Client: What surface does the minibinder cover on this nuclear transport factor 2 family protein from Litoribacter?

Target sequence: METINNTQQLNKALVEAFDEAFSRGDYKAIADLMAEDVEWKMVGEFHLKGKGEIQEMFKSMEGMGLPEIWPSTKVAEGDRIVAEGTMKALDREGKIFRAAYVDSYLINNGKIKVLTSYVTTLKDDINQNPG

Starting binder: MSEEEEEEEEMAAAFGGRDPELGRAAVRFLRRALKSEPEYNVTANFLRSAARRARREGRPDELSREIRRLIRSGDPEAFLQFLFYFIFF

This is the structural model for those sequences.
Amino acid sequence: METINNTQQLNKALVEAFDEAFSRGDYKAIADLMAEDVEWKMVGEFHLKGKGEIQEMFKSMEGMGLPEIWPSTKVAEGDRIVAEGTMKALDREGKIFRAAYVDSYLINNGKIKVLTSYVTTLKDDINQNPG
Amino acid sequence: MSEEEEEEEEMAAAFGGRDPELGRAAVRFLRRALKSEPEYNVTANFLRSAARRARREGRPDELSREIRRLIRSGDPEAFLQFLFYFIFF
């Protein structure tokens, strides 16, 4: 029990570190949490392969406003963590953008190996009180 | 067929019957303007996603207008940031 919980707690802490670094725009810290051959799958949109492509995406985000995120439920089983939450950001015209997300992390040797993201845009007045 | 020609046809298909030639032109521009393979790959990935989304949402002319402007500007770095906003926001 305790040994299994330690592994799951370490994996949850890694995801919390990811969330915290993302919320402050520390993209170097995020990259340090990823394997060199990491994959980031944005379901229905794109699939980035290797840390280099993800770092190019982060470079394009420099100068944009930082998103506010509200991480909520995290479920751990073995090397997989599933994390839910909501977020708010400003679009290019300064209009509020809101989304709910579910991120599925596969962790290998203490690094993110695969991140699969499901993101749903929220319309005005929906889910003003995330859990 | 060369890798670039295949990429052009894939992008043309994503843009669809409205602007397939613009899709091809965008691939040629990005291949010429972006020398880093990761930078090209992420930008092309995002452009295909944006094209498919624009069609699903009934606004292909909005995307086409912005892509033409970006190609004319000759600034490949502005491409990825615009596409990020278009896909997510």
């Amino acid at each position: 029990m305790e040994t299994i919980n330690n592994t799951q707690q370490l994996n949850k802490a890694l995801v919390e570190a990811f969330d915290e670094a993302f919320s402050r725009g520390d993209y170097k810290a995020i990259a340090d949490l990823m394997a060199e051959d990491v994959e980031w799958k944005m379901v229905g949109e794109f699939h980035l392969k290797g840390k280099g492509e993800i770092q190019e995406m982060f470079k394009s985000m420099e100068g944009m406003g930082l998103p506010e995120i509200w991480p909520s439920t995290k479920v751990a089983e073995g090397d997989r963590i599933v994390a839910e939450g909501t977020m708010k950001a400003l679009d290019r015209e300064g209009k509020i953008f809101r989304a709910a997300y579910v991120d599925s992390y596969l962790i290998n040797n203490g690094k993110i190996k695969v991140l699969t993201s499901y993101v749903t845009t929220l319309k005005d007045d929906i889910n003003q009180n995330p859990g | 067929m060369s890798e670039e020609e295949e990429e052009e046809e894939e992008m043309a298909a994503a843009f669809g019957g409205r602007d397939p030639e613009l899709g091809r032109a965008a691939v040629r521009f990005l291949r010429r303007a972006l020398k880093s393979e990761p930078e090209y790959n992420v930008t092309a990935n995002f452009l295909r996603s944006a094209a498919r989304r624009a069609r699903r949402e009934g606004r292909p002319d909005e995307l086409s207008r912005e892509i033409r402007r970006l190609i004319r500007s000759g600034d490949p770095e502005a491409f990825l940031q615009f596409l990020f906003y278009f896909i997510f926001f």

Consultant: It covers a target helix bearing Glu53, Glu56, Met57, Ser60 and Met61, the loop residue Met64, and strands carrying Glu45, Phe46, His47, Asp91 and Phe97. The surface mixes hydrophobic and acidic side chains, and the binder meets it with helices 3 and 5 and its terminal residue. Every structure and binding effect here is computed, not measured. Each round makes replacements in the reference, the best binder so far.

Client: What does p.Arg53Met+p.Phe89Met do?

Consultant: It comes out behind in the prediction. Binder Arg53 forms a salt bridge with target Glu45, which uncharged methionine only grazes, and binder Ser49 loses its hydrogen bond there too. At the binder's tip, Met89 keeps target Asp91 and Phe97 but lacks the ring's contact with target Ala89 and Leu90. Either replacement could be responsible.

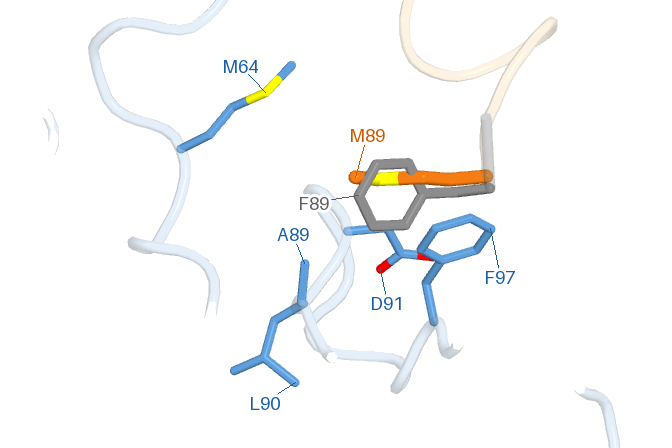
Binder p.Phe89Met near target Ala89, Leu90, Asp91 and Phe97, with the old side chain gray, the new one orange and target residues blue. Dashes in these pictures mark polar contacts in a single prediction; the text follows the consensus of the predictions, so the two can differ.

Client: And p.Glu39Pro+p.Asn41Met?

Consultant: Affinity is expected to fall sharply, and no reliable bound arrangement emerges. Methionine cannot reproduce binder Asn41's hydrogen bond to target Glu53. Proline removes a like charge beside target Glu56, but lacks a backbone NH and may disturb helix 3.

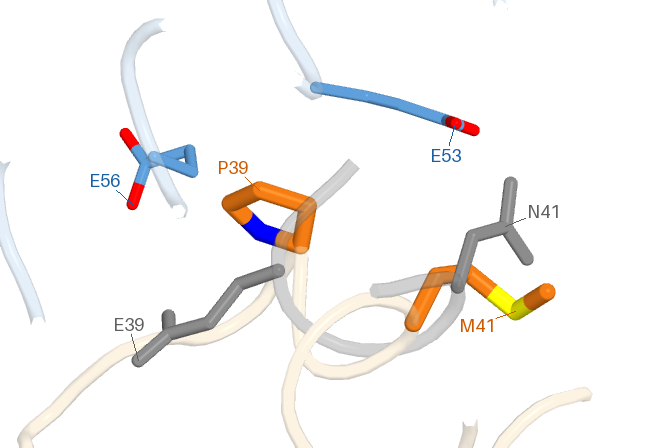
Binder p.Glu39Pro+p.Asn41Met with target Glu53 and Glu56.

Client: How about p.Ser36Thr+p.Arg53Gln?

Consultant: The pair is expected to reduce affinity. Binder loop position 36 loses a marginal contact with target Glu56, and neutral Gln53 hardly reaches target Glu45. The missing salt bridge is a plausible cost in this reference.

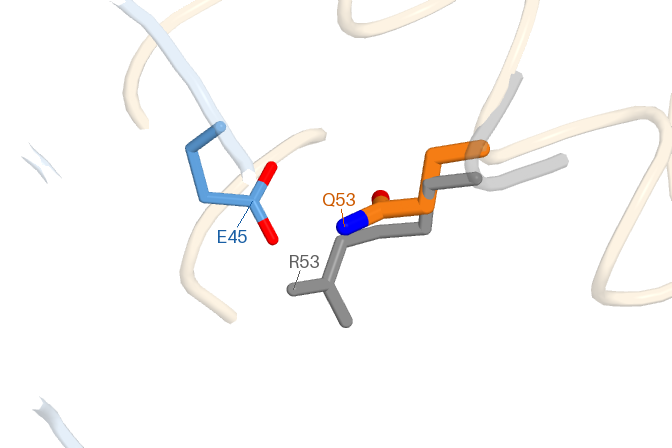
Binder p.Arg53Gln with target Glu45.

Client: What happens with p.Ile87Val+p.Phe89Ile?

Consultant: The prediction puts it behind. The shorter binder Val87 draws away from target Glu45, and Ile89, like methionine, misses target Ala89 and Leu90. A broad ring may cover those strands better than an aliphatic chain.

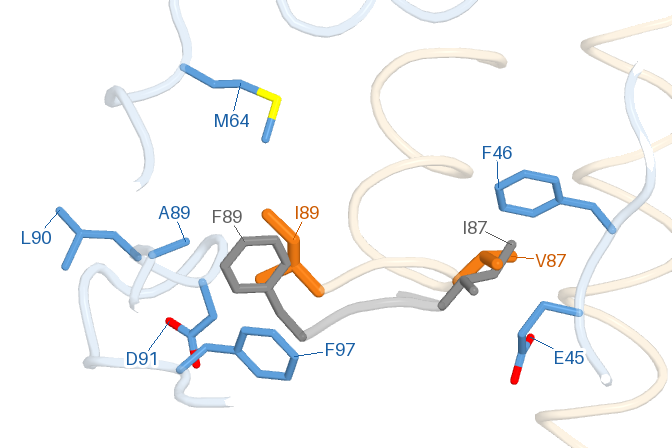
Binder p.Ile87Val+p.Phe89Ile with target Glu45, Ala89, Leu90, Asp91 and Phe97.

Client: And p.Leu80Val+p.Gln81Ser, in helix 5?

Consultant: Expected affinity drops. Binder Val80 only brushes target Ser60, while Ser81 gives up glutamine's hydrogen bond to that residue's backbone and its packing against target Met64. Binder Ile87 also leaves target Glu45. New contacts from binder Val42 and Phe89 apparently do not compensate for the shortened side chains.

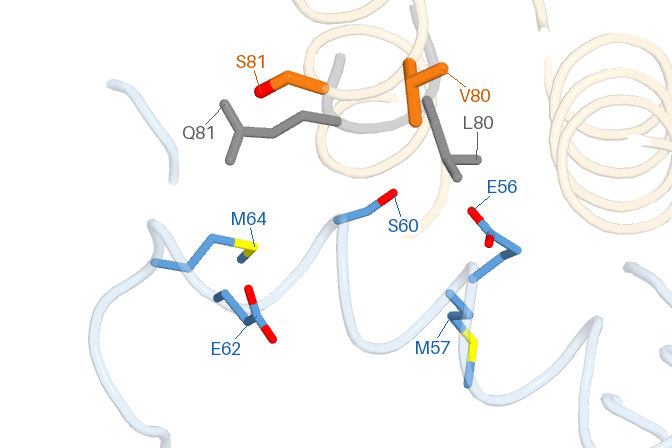
Binder p.Leu80Val+p.Gln81Ser with target Ser60 and Met64.

Client: What about p.Pro38Ala+p.Glu39Ala?

Consultant: It comes out about level in the prediction, so the reference stays. Binder Ala38 keeps target Glu53 but loses target Gly52. Ala39 still rests on target Glu56, without the opposing negative charge. The effects may be small, or may cancel.

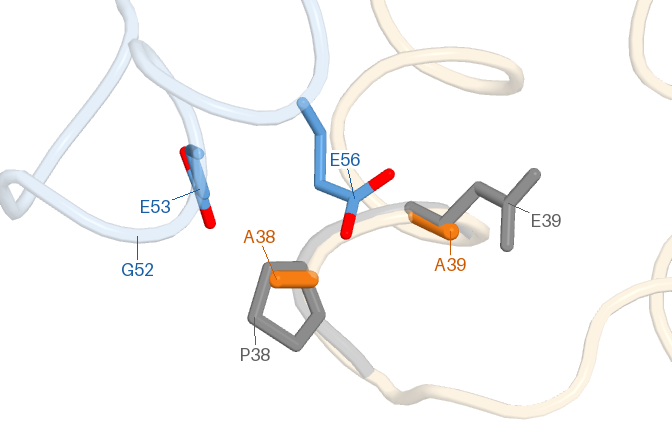
Binder p.Pro38Ala+p.Glu39Ala with target Gly52, Glu53 and Glu56.

Client: How does p.Asn45Gln+p.Phe89Tyr fare?

Consultant: It comes out ahead in the prediction and becomes the reference. Binder Gln45, like asparagine, lies against target Phe46 and hydrogen bonds to the backbone of target His47. Tyr89 retains only target Asp91, and binder Val42 takes over from Asn41 in packing against target Glu53. These contacts do not explain the gain.

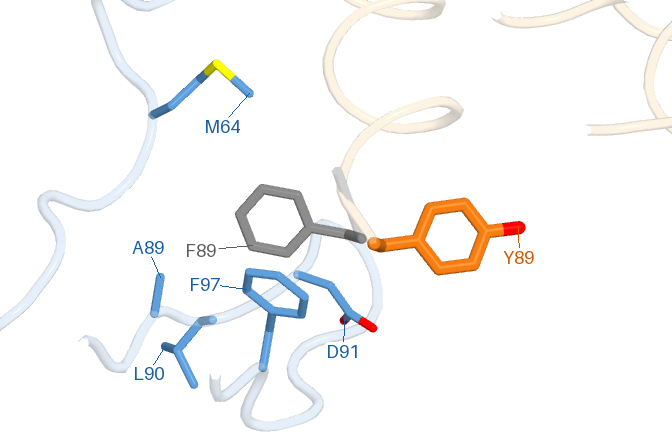
Binder p.Phe89Tyr with target Ala89, Leu90, Asp91 and Phe97.

Client: From there, p.Glu39Val+p.Phe46Met?

Consultant: A large loss of affinity is expected. Binder Val39 still touches target Glu56, and Met46 still meets target Phe46 and Met57, though binder Val42 loses target Leu48. So little change leaves the size unexplained. Possibly a flexible chain fills this hydrophobic patch less well than a ring, or branched valine suits the helix poorly.

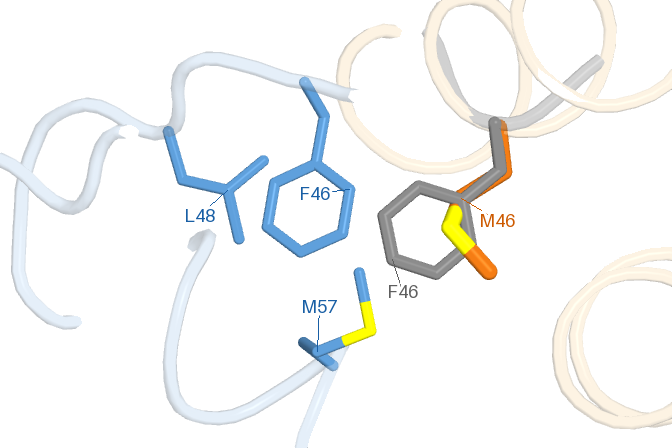
Binder p.Phe46Met with target Phe46, Leu48 and Met57.

Client: And p.Glu39Ala+p.Tyr85Ser?

Consultant: This is expected to enhance affinity, and both replacements carry forward. Binder Ala39 removes the like charge at target Glu56, which binder Val42 now also touches. Tyr85 lay against target Met64, Asp91 and Arg92, whereas serine only skims Met64 and Arg92. Charge relief or extra room for the binder's tip might help, but neither is isolated.

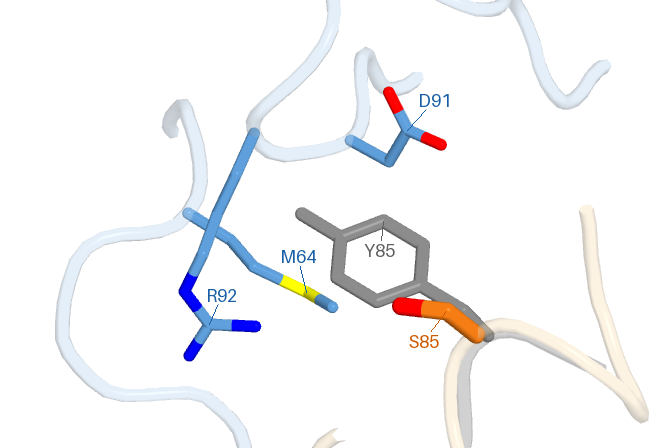
Binder p.Tyr85Ser with target Met64, Asp91 and Arg92.

Client: What does p.Ala39Lys+p.Phe88Met give?

Consultant: It falls far behind in the prediction, with no dependable placement on the target. In the reference, binder Phe88 sits against target Phe46 and Phe97, aromatic packing that methionine may imitate poorly. Lysine could in principle pair with target Glu56, but its own effect is unknown.

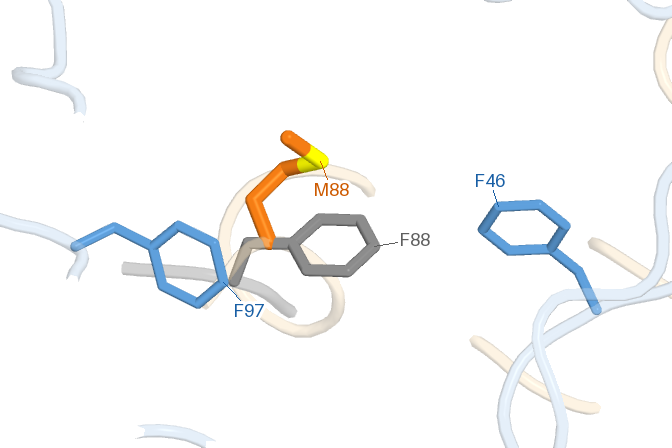
Binder p.Phe88Met, overlaid on the reference pose, with target Phe46 and Phe97.

Client: And p.Gln81Ser+p.Tyr89Phe?

Consultant: Expected affinity is essentially unchanged, and the reference stands. Binder Ser81 has less contact than glutamine with target Ser60 and Arg92. In this reference, binder Tyr89 spans target Met64, Ala89 to Asp91 and Lys95 to Phe97. Phenylalanine covers the same ground, though without the backbone hydrogen bond to target Lys95, so the hydroxyl seems dispensable.

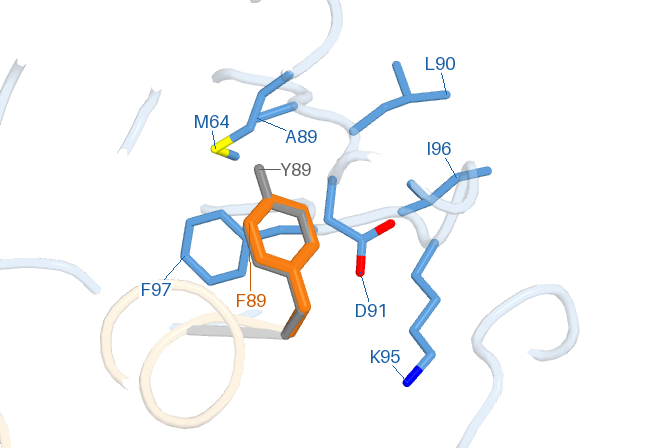
Binder p.Tyr89Phe with target Met64, Asp91, Lys95 and Phe97.

Client: What about p.Phe46His+p.Phe88Leu?

Consultant: The prediction leaves it far behind, without a trustworthy complex. Both binder phenylalanines lean on target Phe46, with position 46 also meeting target Met57 and position 88 target Phe97. Histidine is more polar and leucine has no flat face, so both could weaken this hydrophobic cluster.

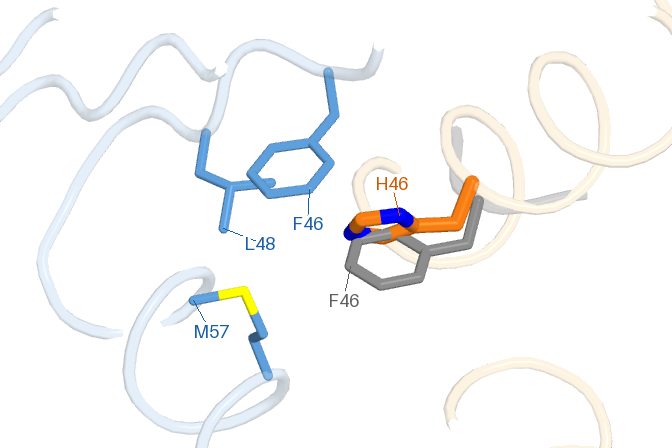
Binder p.Phe46His, overlaid on the reference pose, with target Phe46, Leu48 and Met57.

Client: And p.Asn41Leu+p.Tyr89Asn?

Consultant: It is expected to reduce affinity greatly, and how it would sit is uncertain. Binder Leu41 cannot donate asparagine's hydrogen bond to target Glu53. Small, polar Asn89 probably cannot replace a ring spread over target Met64, Leu90 and Phe97.

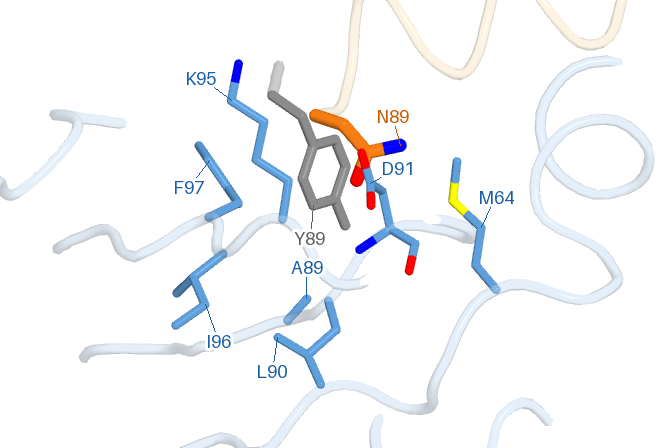
Binder p.Tyr89Asn, overlaid on the reference pose, with target Met64, Leu90, Lys95 and Phe97.

Client: How does p.Ser49Phe+p.Leu80Phe do?

Consultant: It comes out far behind in the prediction. Binder Phe49 touches target Glu45 without serine's hydrogen bond, and Phe80 reaches target Met57 as well as Ser60. Binder Ser85 gains a hydrogen bond to target Asp91, while binder Val42 leaves target Glu56. The added bulk may push the helices out of their fit.

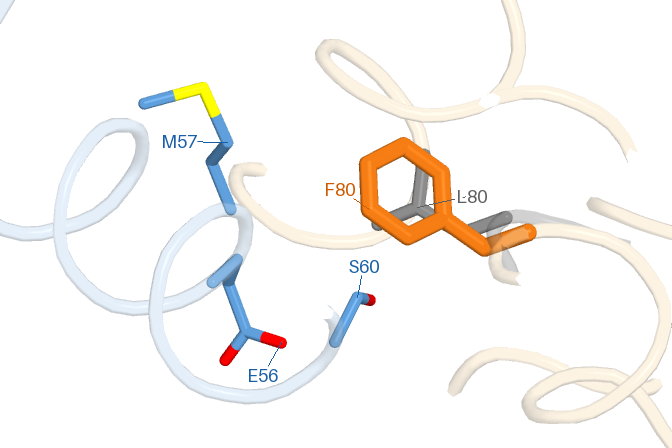
Binder p.Leu80Phe with target Glu56, Met57 and Ser60.

Client: And p.Ser49Ala+p.Tyr89Phe?

Consultant: Expected affinity rises, making this the reference. Binder Ala49 rests on target Glu45 without a hydrogen bond. Binder Arg53 loses its salt bridge there, but Arg52 bonds to that glutamate's backbone, and binder Phe84 gains target Ser60. Phe89 keeps tyrosine's contacts, including the backbone bond to target Lys95. Since p.Tyr89Phe also featured in a level round, small, helix-favoring alanine is the likelier contributor, though that is an inference.

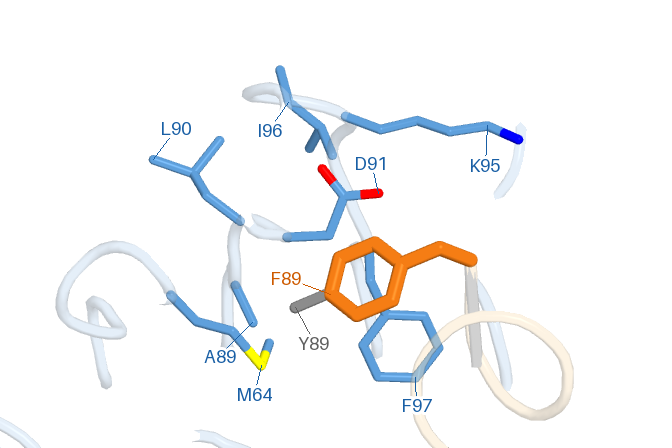
Binder p.Tyr89Phe with target Ala89, Leu90, Lys95 and Phe97.

Client: What of p.Gln45Arg+p.Glu77Asp?

Consultant: A steep fall in affinity is expected. Binder Arg45 forms a salt bridge with target Glu53, but approaches the positive target Lys49 and abandons glutamine's hold on target Phe46 and the His47 backbone. Binder position 77 has no lasting target contact either way. Even new salt bridges from binder Arg53 and Arg56 to target Glu45 do not rescue it.

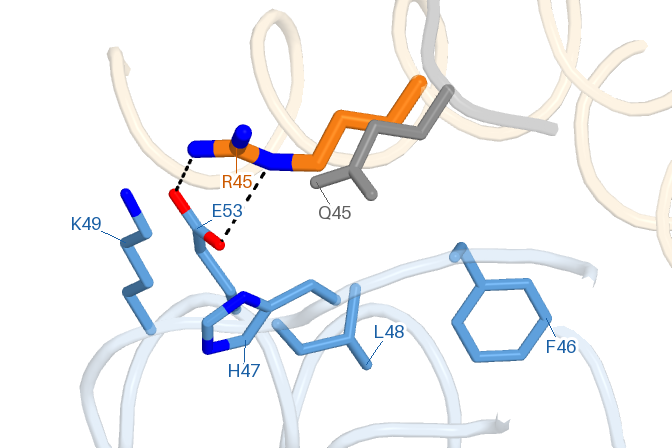
Binder p.Gln45Arg with target Phe46, His47, Lys49 and Glu53.

Client: And p.Asn41Arg+p.Glu77Asp?

Consultant: The prediction has it roughly even, so it is not kept. Binder Arg41 turns the hydrogen bond to target Glu53 into a salt bridge, and binder Arg56 pairs with target Glu45, with no net benefit. Asp77, still without steady contact, appears tolerated, which points to Arg45 as the previous round's problem.

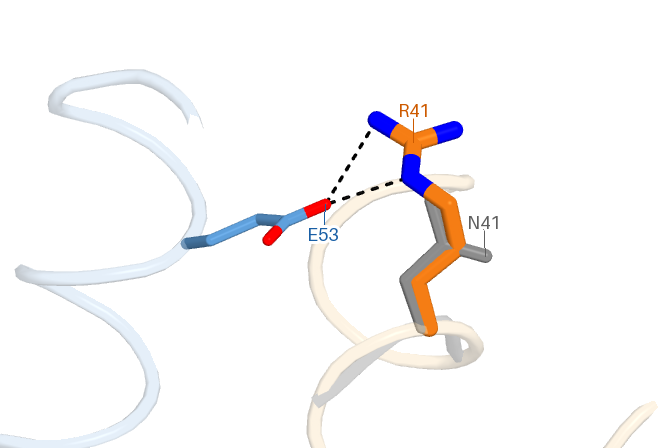
Binder p.Asn41Arg with target Glu53.

Client: What does p.Ala25Glu+p.Leu80Thr change?

Consultant: Expected affinity stays about the same, and so does the reference. Binder position 25, in helix 2, makes no steady target contact. Binder Thr80 scarcely touches target Ser60, and Phe84 loses it. Possibly balancing that, binder Arg56, Ile87 and Phe88 pick up target Glu45, Phe46 and Met42, respectively.

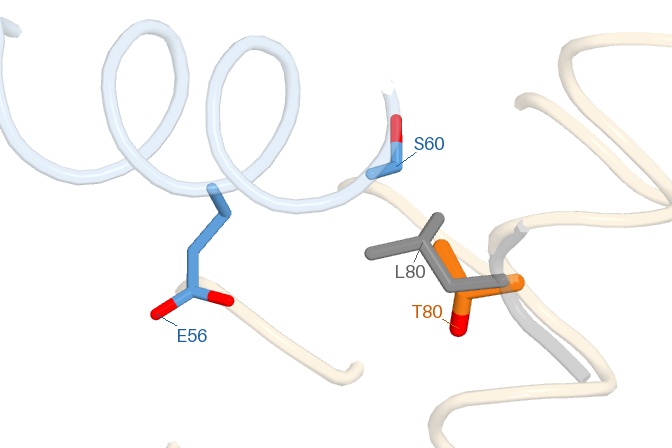
Binder p.Leu80Thr with target Glu56 and Ser60.

Client: And p.Ala39Glu+p.Phe89Asp?

Consultant: It lands far behind in the prediction, with no convincing bound structure. Binder Glu39 restores a negative charge near target Glu56, while Asp89 swaps the ring for another near target Asp91. Earlier references accommodate Glu39, so the lost ring and added repulsion at position 89 are the stronger suspects.

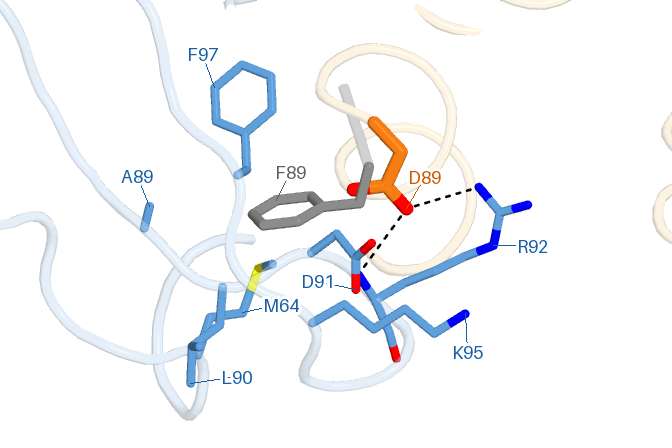
Binder p.Phe89Asp, overlaid on the reference pose, with target Met64, Asp91, Lys95 and Phe97.

Client: Which design is best overall?

Consultant: The one carrying p.Glu39Ala+p.Asn45Gln+p.Ser49Ala+p.Tyr85Ser, with position 89 back at phenylalanine. It comes out far ahead of the start in the prediction, with a confidently modelled interface.

Final binder: MSEEEEEEEEMAAAFGGRDPELGRAAVRFLRRALKSEPAYNVTAQFLRAAARRARREGRPDELSREIRRLIRSGDPEAFLQFLFSFIFF

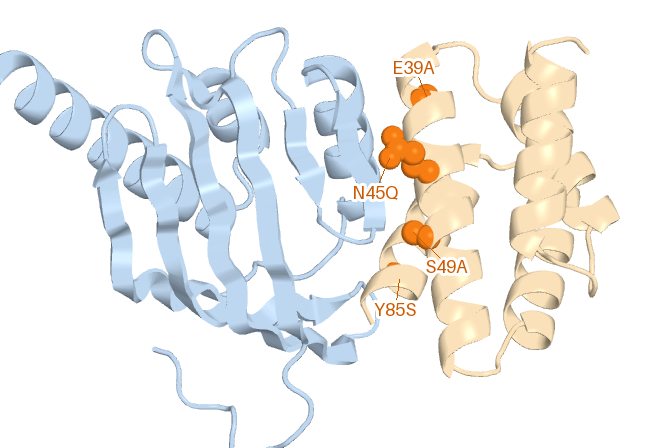
The whole final complex, with the target pale blue, the binder pale orange and side chains that differ from the start as orange spheres.

Client: So what does this target want from a binder?

Consultant: The predictions favor an aromatic core, though every round pairs its replacements, so single-position preferences are inferred. Binder Phe46 and Phe88 cover target Phe46, Met57 and Phe97, and phenylalanine or tyrosine at binder position 89 lies across the strands around target Asp91. Binder Phe84, never replaced, covers target Met57, Ser60, Met61 and Met64.

Around that core, they favor binder Gln45 against the target His47 backbone and a hydrogen bond donor, asparagine or arginine, at binder position 41 facing target Glu53. Small side chains suit binder positions 39, 49 and 85, with alanine at the first two and serine at the last.

They argue against giving up the core rings, especially for polar or acidic residues, and against proline at binder position 39, arginine at 45, or bulky rings at 49 and 80 together. Despite the target's many acidic residues, extra salt bridges bring no predicted gain in the later rounds, where close packing seems to matter more.